The target is a DUF4326 domain-containing protein from Pseudomonadota.

Target sequence: MNEPTTPFRVQLRRTKGWRMPPNTVKVDRSTRWGNPHPLDAYPREWPVDERRQRAQADFRADLEAGRLDFTAADVRRELWGKNLACWCPLPKPGESDDCHAAVLLEIAGSAGSDLAPQAQKRPDSQDRTTDQ

Starting nanobody, numbered sequentially rather than by an antibody scheme: QVKLQQSGGGLVQPGGSLRLSCAASESISGGYAMGWYRQAPGNQRELVATIDSDDIIDYADSVKGRFTISRDNAKNTVYLQMNNLEPGDTAVYYCNLEIYEGRGRSKEYWGQGTQVTVSS

All structures and binding outcomes described here come from computational prediction, and none is measured.

The first candidate carries D58Y in CDR2, where the aspartate forms a salt bridge with target R13 and a hydrogen bond to the backbone of target R14. Predicted affinity falls sharply, and the starting design remains the template. No reliable pose emerges, but a bulky, neutral ring is probably a poor substitute for a carboxylate beside these arginines.

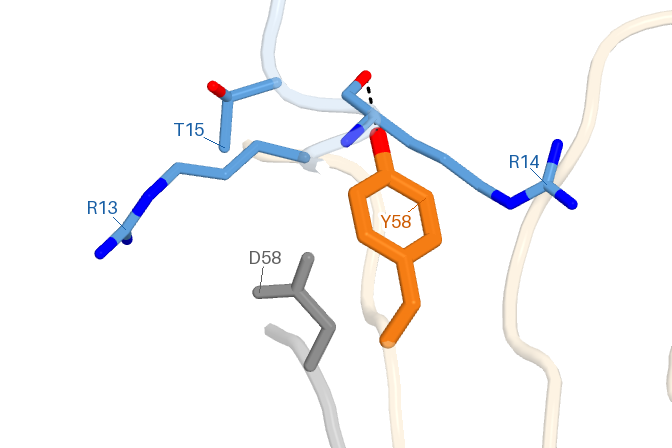
D58Y, with the old side chain in gray, the new one in orange, and target R13, R14 and T15 in blue. Dashes in these pictures mark polar contacts in a single prediction; a bond that most other predictions lack is treated as absent in the text.

I56W enlarges a CDR2 residue that rests against target W87, C88 and P89. Predicted binding is essentially unchanged, so isoleucine stays. Tryptophan keeps target C88 and P89 and trades W87 for R52, suggesting that this patch tolerates a larger hydrophobic group without rewarding it.

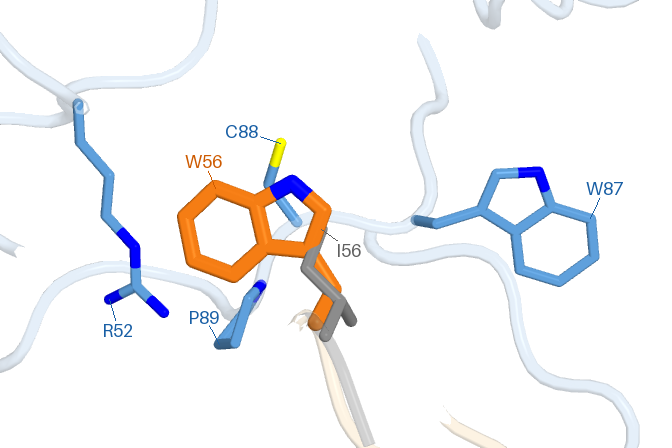
I56W beside target R52, W87, C88 and P89.

D55E lengthens a CDR2 acid that grazes target R44 and R51. The modelled interface improves, and this becomes the template. Glutamate only brushes target V48 and R51, while binder R71 and N73 lose their bonds to target D40. Binder R71 also escapes the like charge of target R44, which may help, but the contacts do not clearly explain the gain.

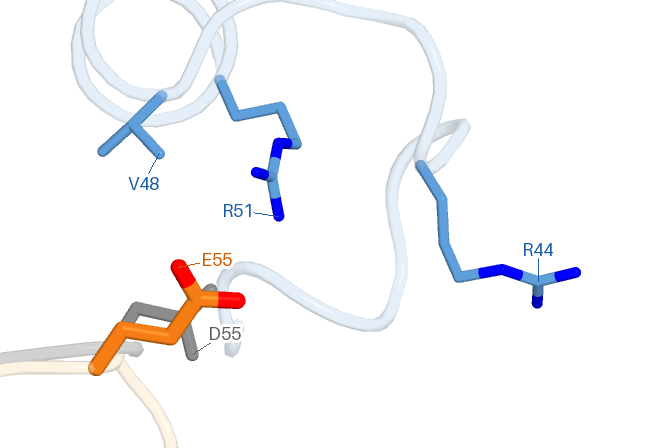
D55E near target R44, V48 and R51.

In CDR3, R103G removes an arginine that pairs with target D69. The mutation is predicted to boost binding greatly and is carried forward. G103 makes a backbone hydrogen bond with target S30. Glycine's flexibility may let the loop settle more comfortably, outweighing the lost salt bridge.

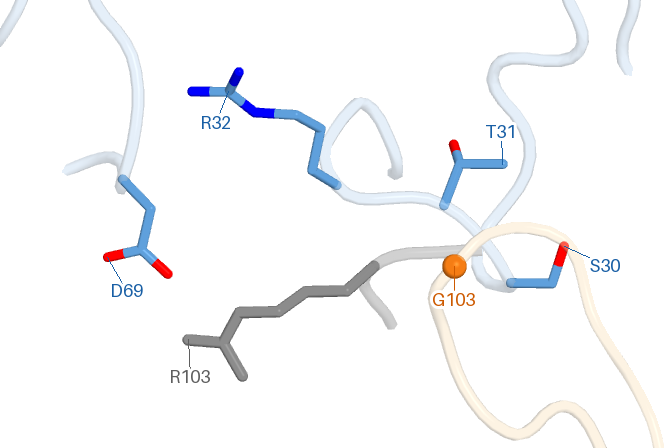
R103G with target S30, T31, R32 and D69.

K107E reverses the charge of a CDR3 residue that has no persistent contact with the target. It is computed to be strongly unfavorable and is dropped. The nanobody docks differently, with E107 bridging to target R44 and R51, so the new acid may be drawing it away from a better arrangement.

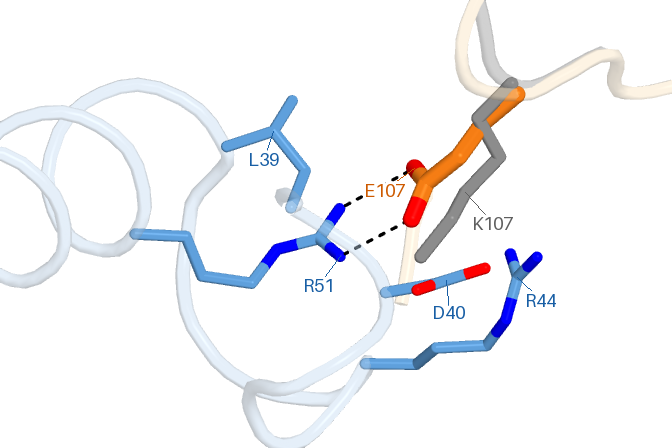
K107E with target L39, D40, R44 and R51, the old binder overlaid on the new pose.

The next candidate combines A33D in CDR1 with E55D and I56L. In the template, A33 grazes target R14, E55 now forms a salt bridge with target R51, and I56 covers target W87, C88 and P89. The modelled interface deteriorates badly, and none is kept. The pose shifts: L56 retains the same partners, but D33 has no lasting contact and D55 loses the bridge. Binder S53 gains backbone bonds to target L39 and D40, evidently too little to compensate. No single mutation can be blamed.

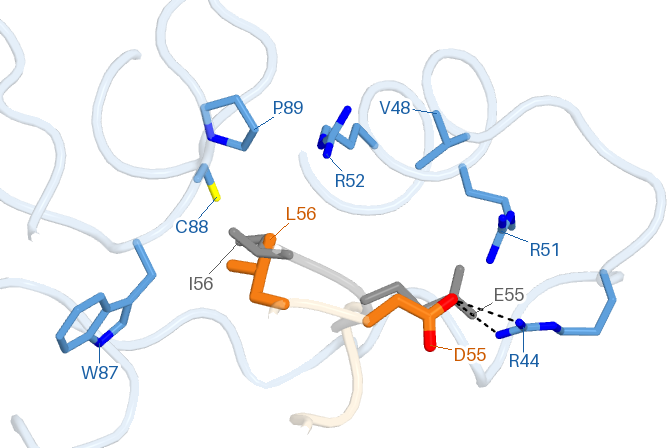
I56L and E55D near target R51, W87, C88 and P89.

E55G on its own removes the side chain that pairs with target R51. Predicted affinity falls steeply, so glutamate stays. Glycine makes no stable contact, and in the shifted pose binder E98 loses its salt bridge to target R14. Since glutamate also outperforms aspartate, a long acid here probably helps position the nanobody.

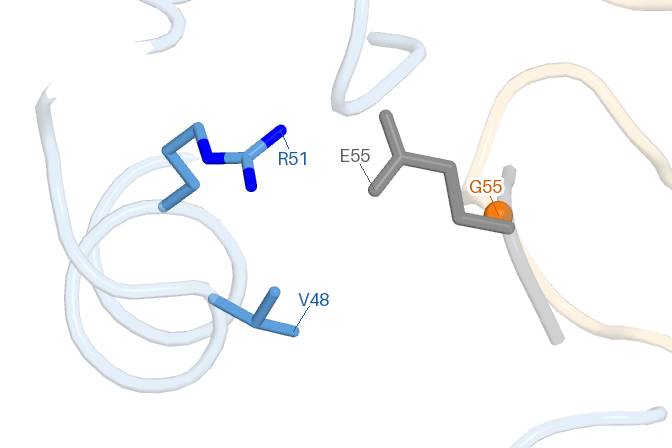
E55G beside target V48 and R51.

S53G in CDR2 comes with G103V and G104Y in CDR3. The serine hydrogen-bonds to target R29, and both glycines bond to the backbone of target S30. The set is predicted to diminish binding severely and is discarded. There is no trustworthy pose to inspect; crowding of CDR3 and loss of the serine hydroxyl are both plausible causes.

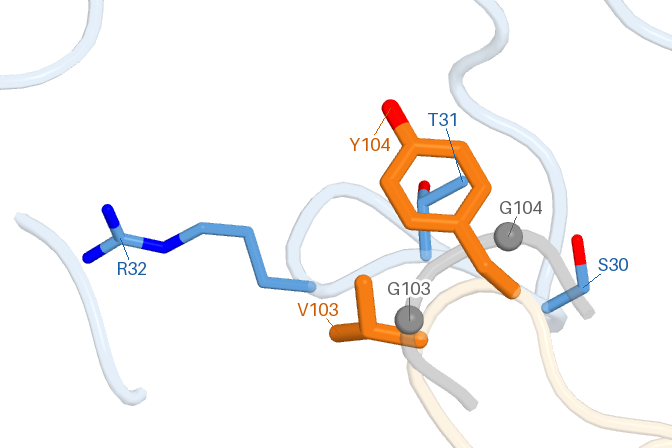
G104Y and G103V with target S30, T31 and R32.

Y100L, G104D and R105H all alter CDR3. Y100 hydrogen-bonds to target R14 and W87 and lies against R29 and S30, while binder G104 bonds to the backbone of target S30 and binder R105 skims that same residue. The combination is computed to be highly unfavorable, and the template stands. Without a dependable pose, the loss of the aromatic ring cannot be separated from the other changes.

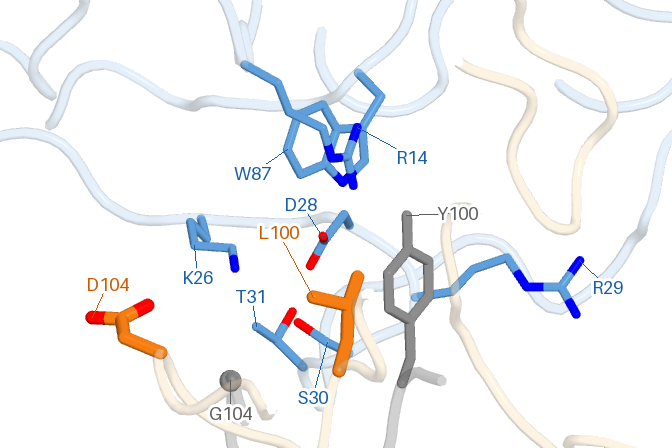
Y100L and G104D among target R14, R29, S30, T31 and W87.

D58E extends the acid that pairs with target R13. Predicted affinity holds about level, and the mutation is not adopted. Glutamate spreads along target R13, R14 and T15 and bonds to the R14 backbone but gives up the R13 salt bridge, apparently an even trade.

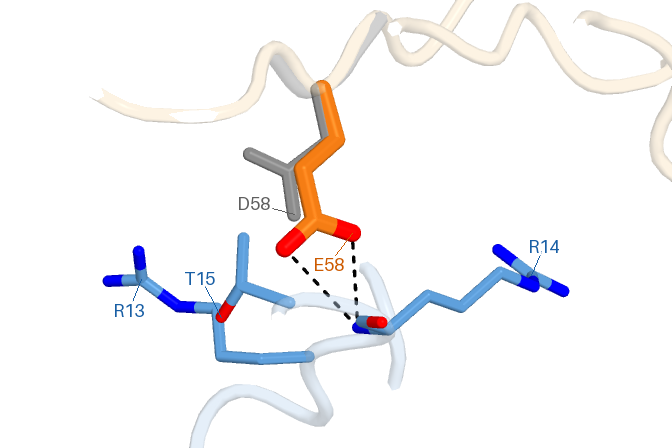
D58E against target R13, R14 and T15.

D52Q replaces a CDR2 aspartate that has only glancing contact with target W87. Predicted affinity drops a long way, and aspartate is retained. No convincing pose results, and that faint contact does not explain the loss. The short acid may support the loop's shape or complement the positive charge of the site.

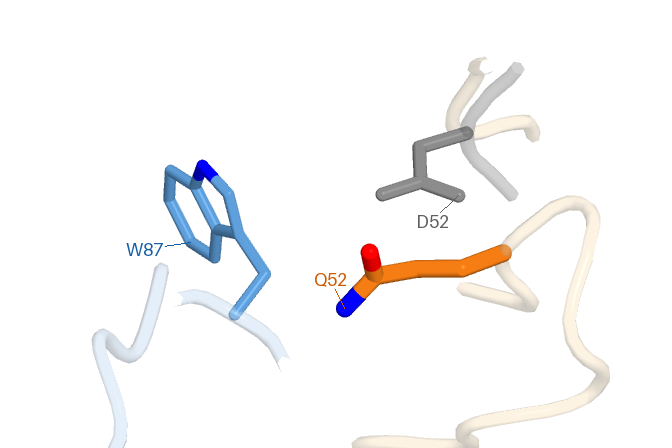
D52Q next to target W87.

G104S adds a small side chain where the binder's backbone bonds to that of target S30. The modelled interface deteriorates, so glycine stays. The bond survives, but binder E55 approaches target D40 and binder K64 approaches target R13. These like-charge pairs, or reduced loop flexibility, could account for the cost.

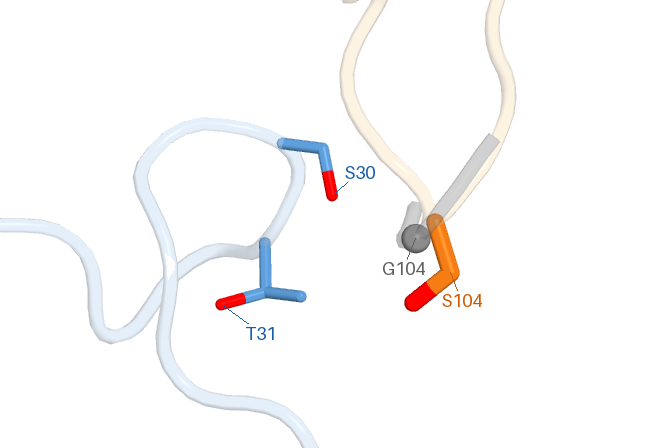
G104S with target S30 and T31.

Y32F in CDR1 is combined with D58E and Y100F. Y32 has no regular partner, D58 pairs with target R13, and Y100 lies on target R29 and S30 while bonding to R14 and W87. Predicted affinity rises, and all three enter the template. In a shifted pose, F100 keeps the packing without the hydrogen bonds, F32 grazes target D40, and E58 forms a salt bridge to target R14 as binder E98 loses its own. Binder T50 also bonds to target R14, and binder S53 gains backbone bonds to target L39 and D40, though G103 lets go of target S30. D58E alone is neutral, so the gain presumably needs at least one of the phenylalanines.

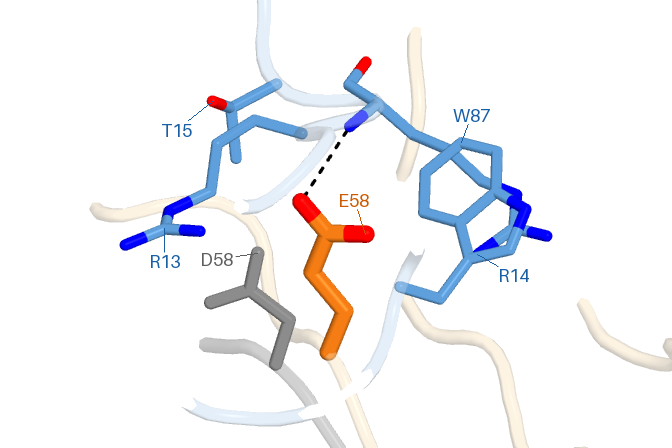
D58E with target R13, R14, T15 and W87.

F32I, D54N and E55D are tried together. F32 skims target D40, and E55 pairs with target R51. D54, in CDR2, forms a salt bridge with target R29 and rests on L39, bonding to its backbone. The candidate is computed to be very unfavorable and is set aside. It yields no credible pose. Neutralizing one acid and shortening its neighbor may weaken both arginine pairings, though F32I could contribute.

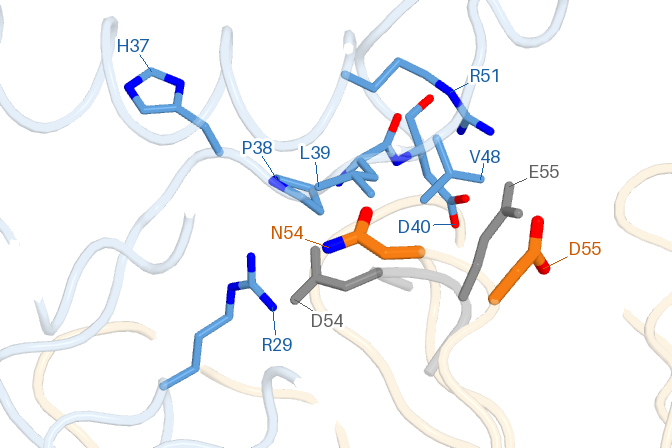
D54N and E55D near target R29, L39, D40 and R51, the variant overlaid on the earlier pose.

G31T puts a branched side chain on a CDR1 glycine that lightly contacts target R29 and P38. It is predicted to diminish binding markedly and is not kept. Threonine packs against target R29 and hydrogen-bonds to it, and CDR3 regains backbone bonds to target S30. However, binder T50 and S53 lose their bonds to the target, suggesting that making room for threonine disturbs CDR2.

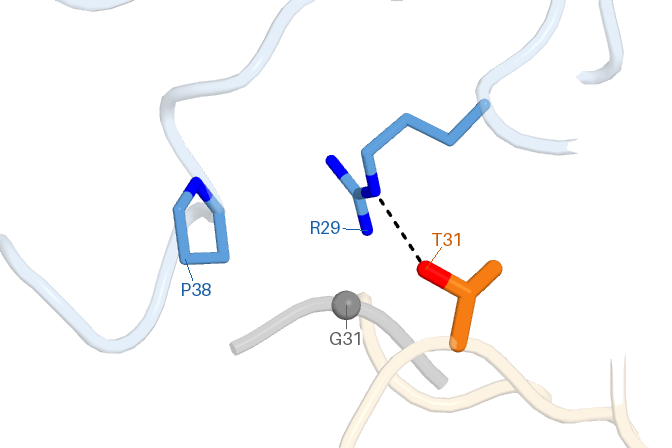
G31T beside target R29 and P38.

I56E introduces a charge where isoleucine covers target W87, C88 and P89. The modelled interface deteriorates greatly, leaving the template as it is. Glutamate reaches target R52 for a salt bridge but keeps only P89 of the original patch, and the bonds from binder T50 and S53 again disappear. Given that tryptophan is tolerated, nonpolar coverage seems to matter more here than an added ion pair.

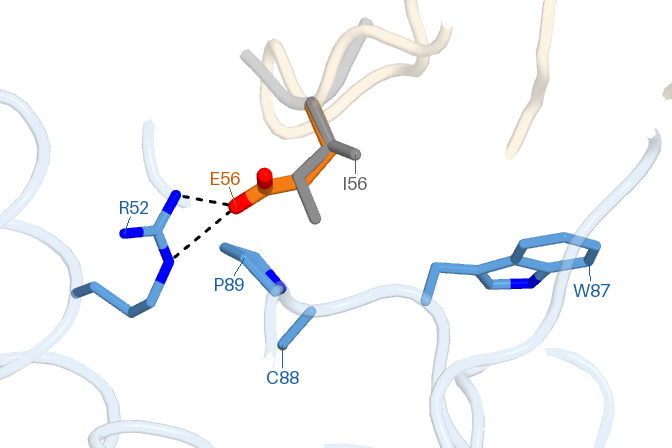
I56E with target R52, W87, C88 and P89.

A33R, D54I and G103N change one residue in each CDR. A33 grazes target R14, D54 engages target R29 and L39, and G103 skims target T31, R32 and D69. The trio is computed to be deeply unfavorable and is rejected. No reliable pose is found. Adding a positive charge and removing an acid near target arginines probably hurts, though the three effects cannot be separated.

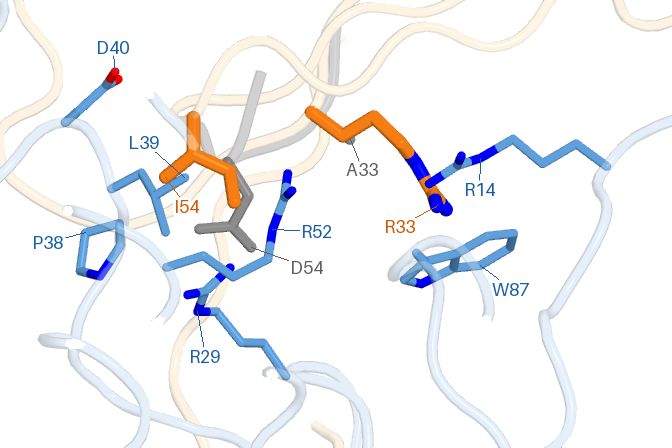
D54I and A33R near target R14, R29, L39 and W87, the variant overlaid on the earlier pose.

F100W enlarges the CDR3 ring lying on target R29 and S30. Predicted affinity falls steeply, and phenylalanine stays. Tryptophan touches the same residues, but binder S53 loses its backbone bonds to target L39 and D40, perhaps because the larger ring changes how the nanobody seats.

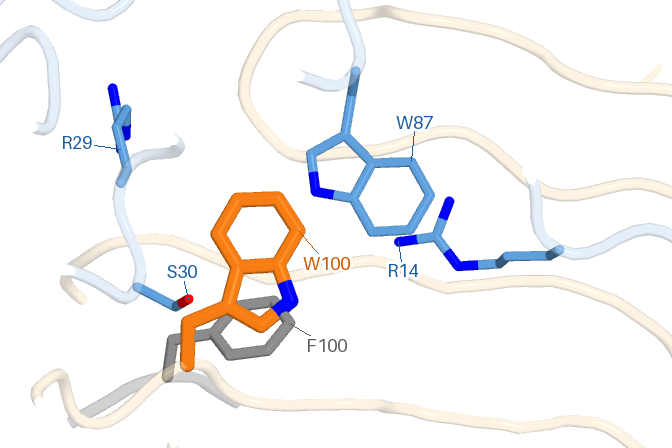
F100W with target R14, R29, S30 and W87, the old binder overlaid on the new pose.

The best design carries Y32F, D55E, D58E, Y100F and R103G. Its interface is modelled with confidence, and its predicted binding is far better than that of the starting nanobody.

Final sequence: QVKLQQSGGGLVQPGGSLRLSCAASESISGGFAMGWYRQAPGNQRELVATIDSDEIIEYADSVKGRFTISRDNAKNTVYLQMNNLEPGDTAVYYCNLEIFEGGGRSKEYWGQGTQVTVSS

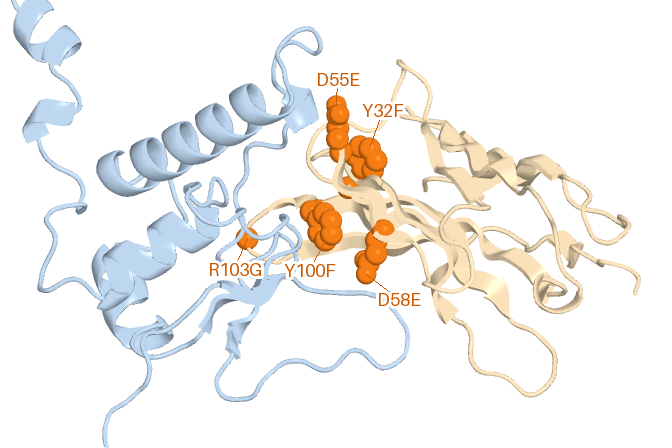
The final complex, with the target in pale blue, the binder in pale orange and the side chains that differ from the start as orange spheres.

For this arginine-rich site, the predictions favor an acidic CDR2: binder D54 facing target R29, the longer E55 reaching target R51, either acid at 58 beside target R13 and R14, and aspartate kept at 52. They also favor a hydrophobic side chain at binder position 56 over target W87, C88 and P89, a single aromatic ring at 100 against target R29 and S30, and glycines at binder positions 31, 103 and 104. They disfavor removing the CDR2 acids, placing glutamate at 56 or 107, and adding bulk at 100 or at those glycines, even when a mutation brings a new salt bridge or hydrogen bond.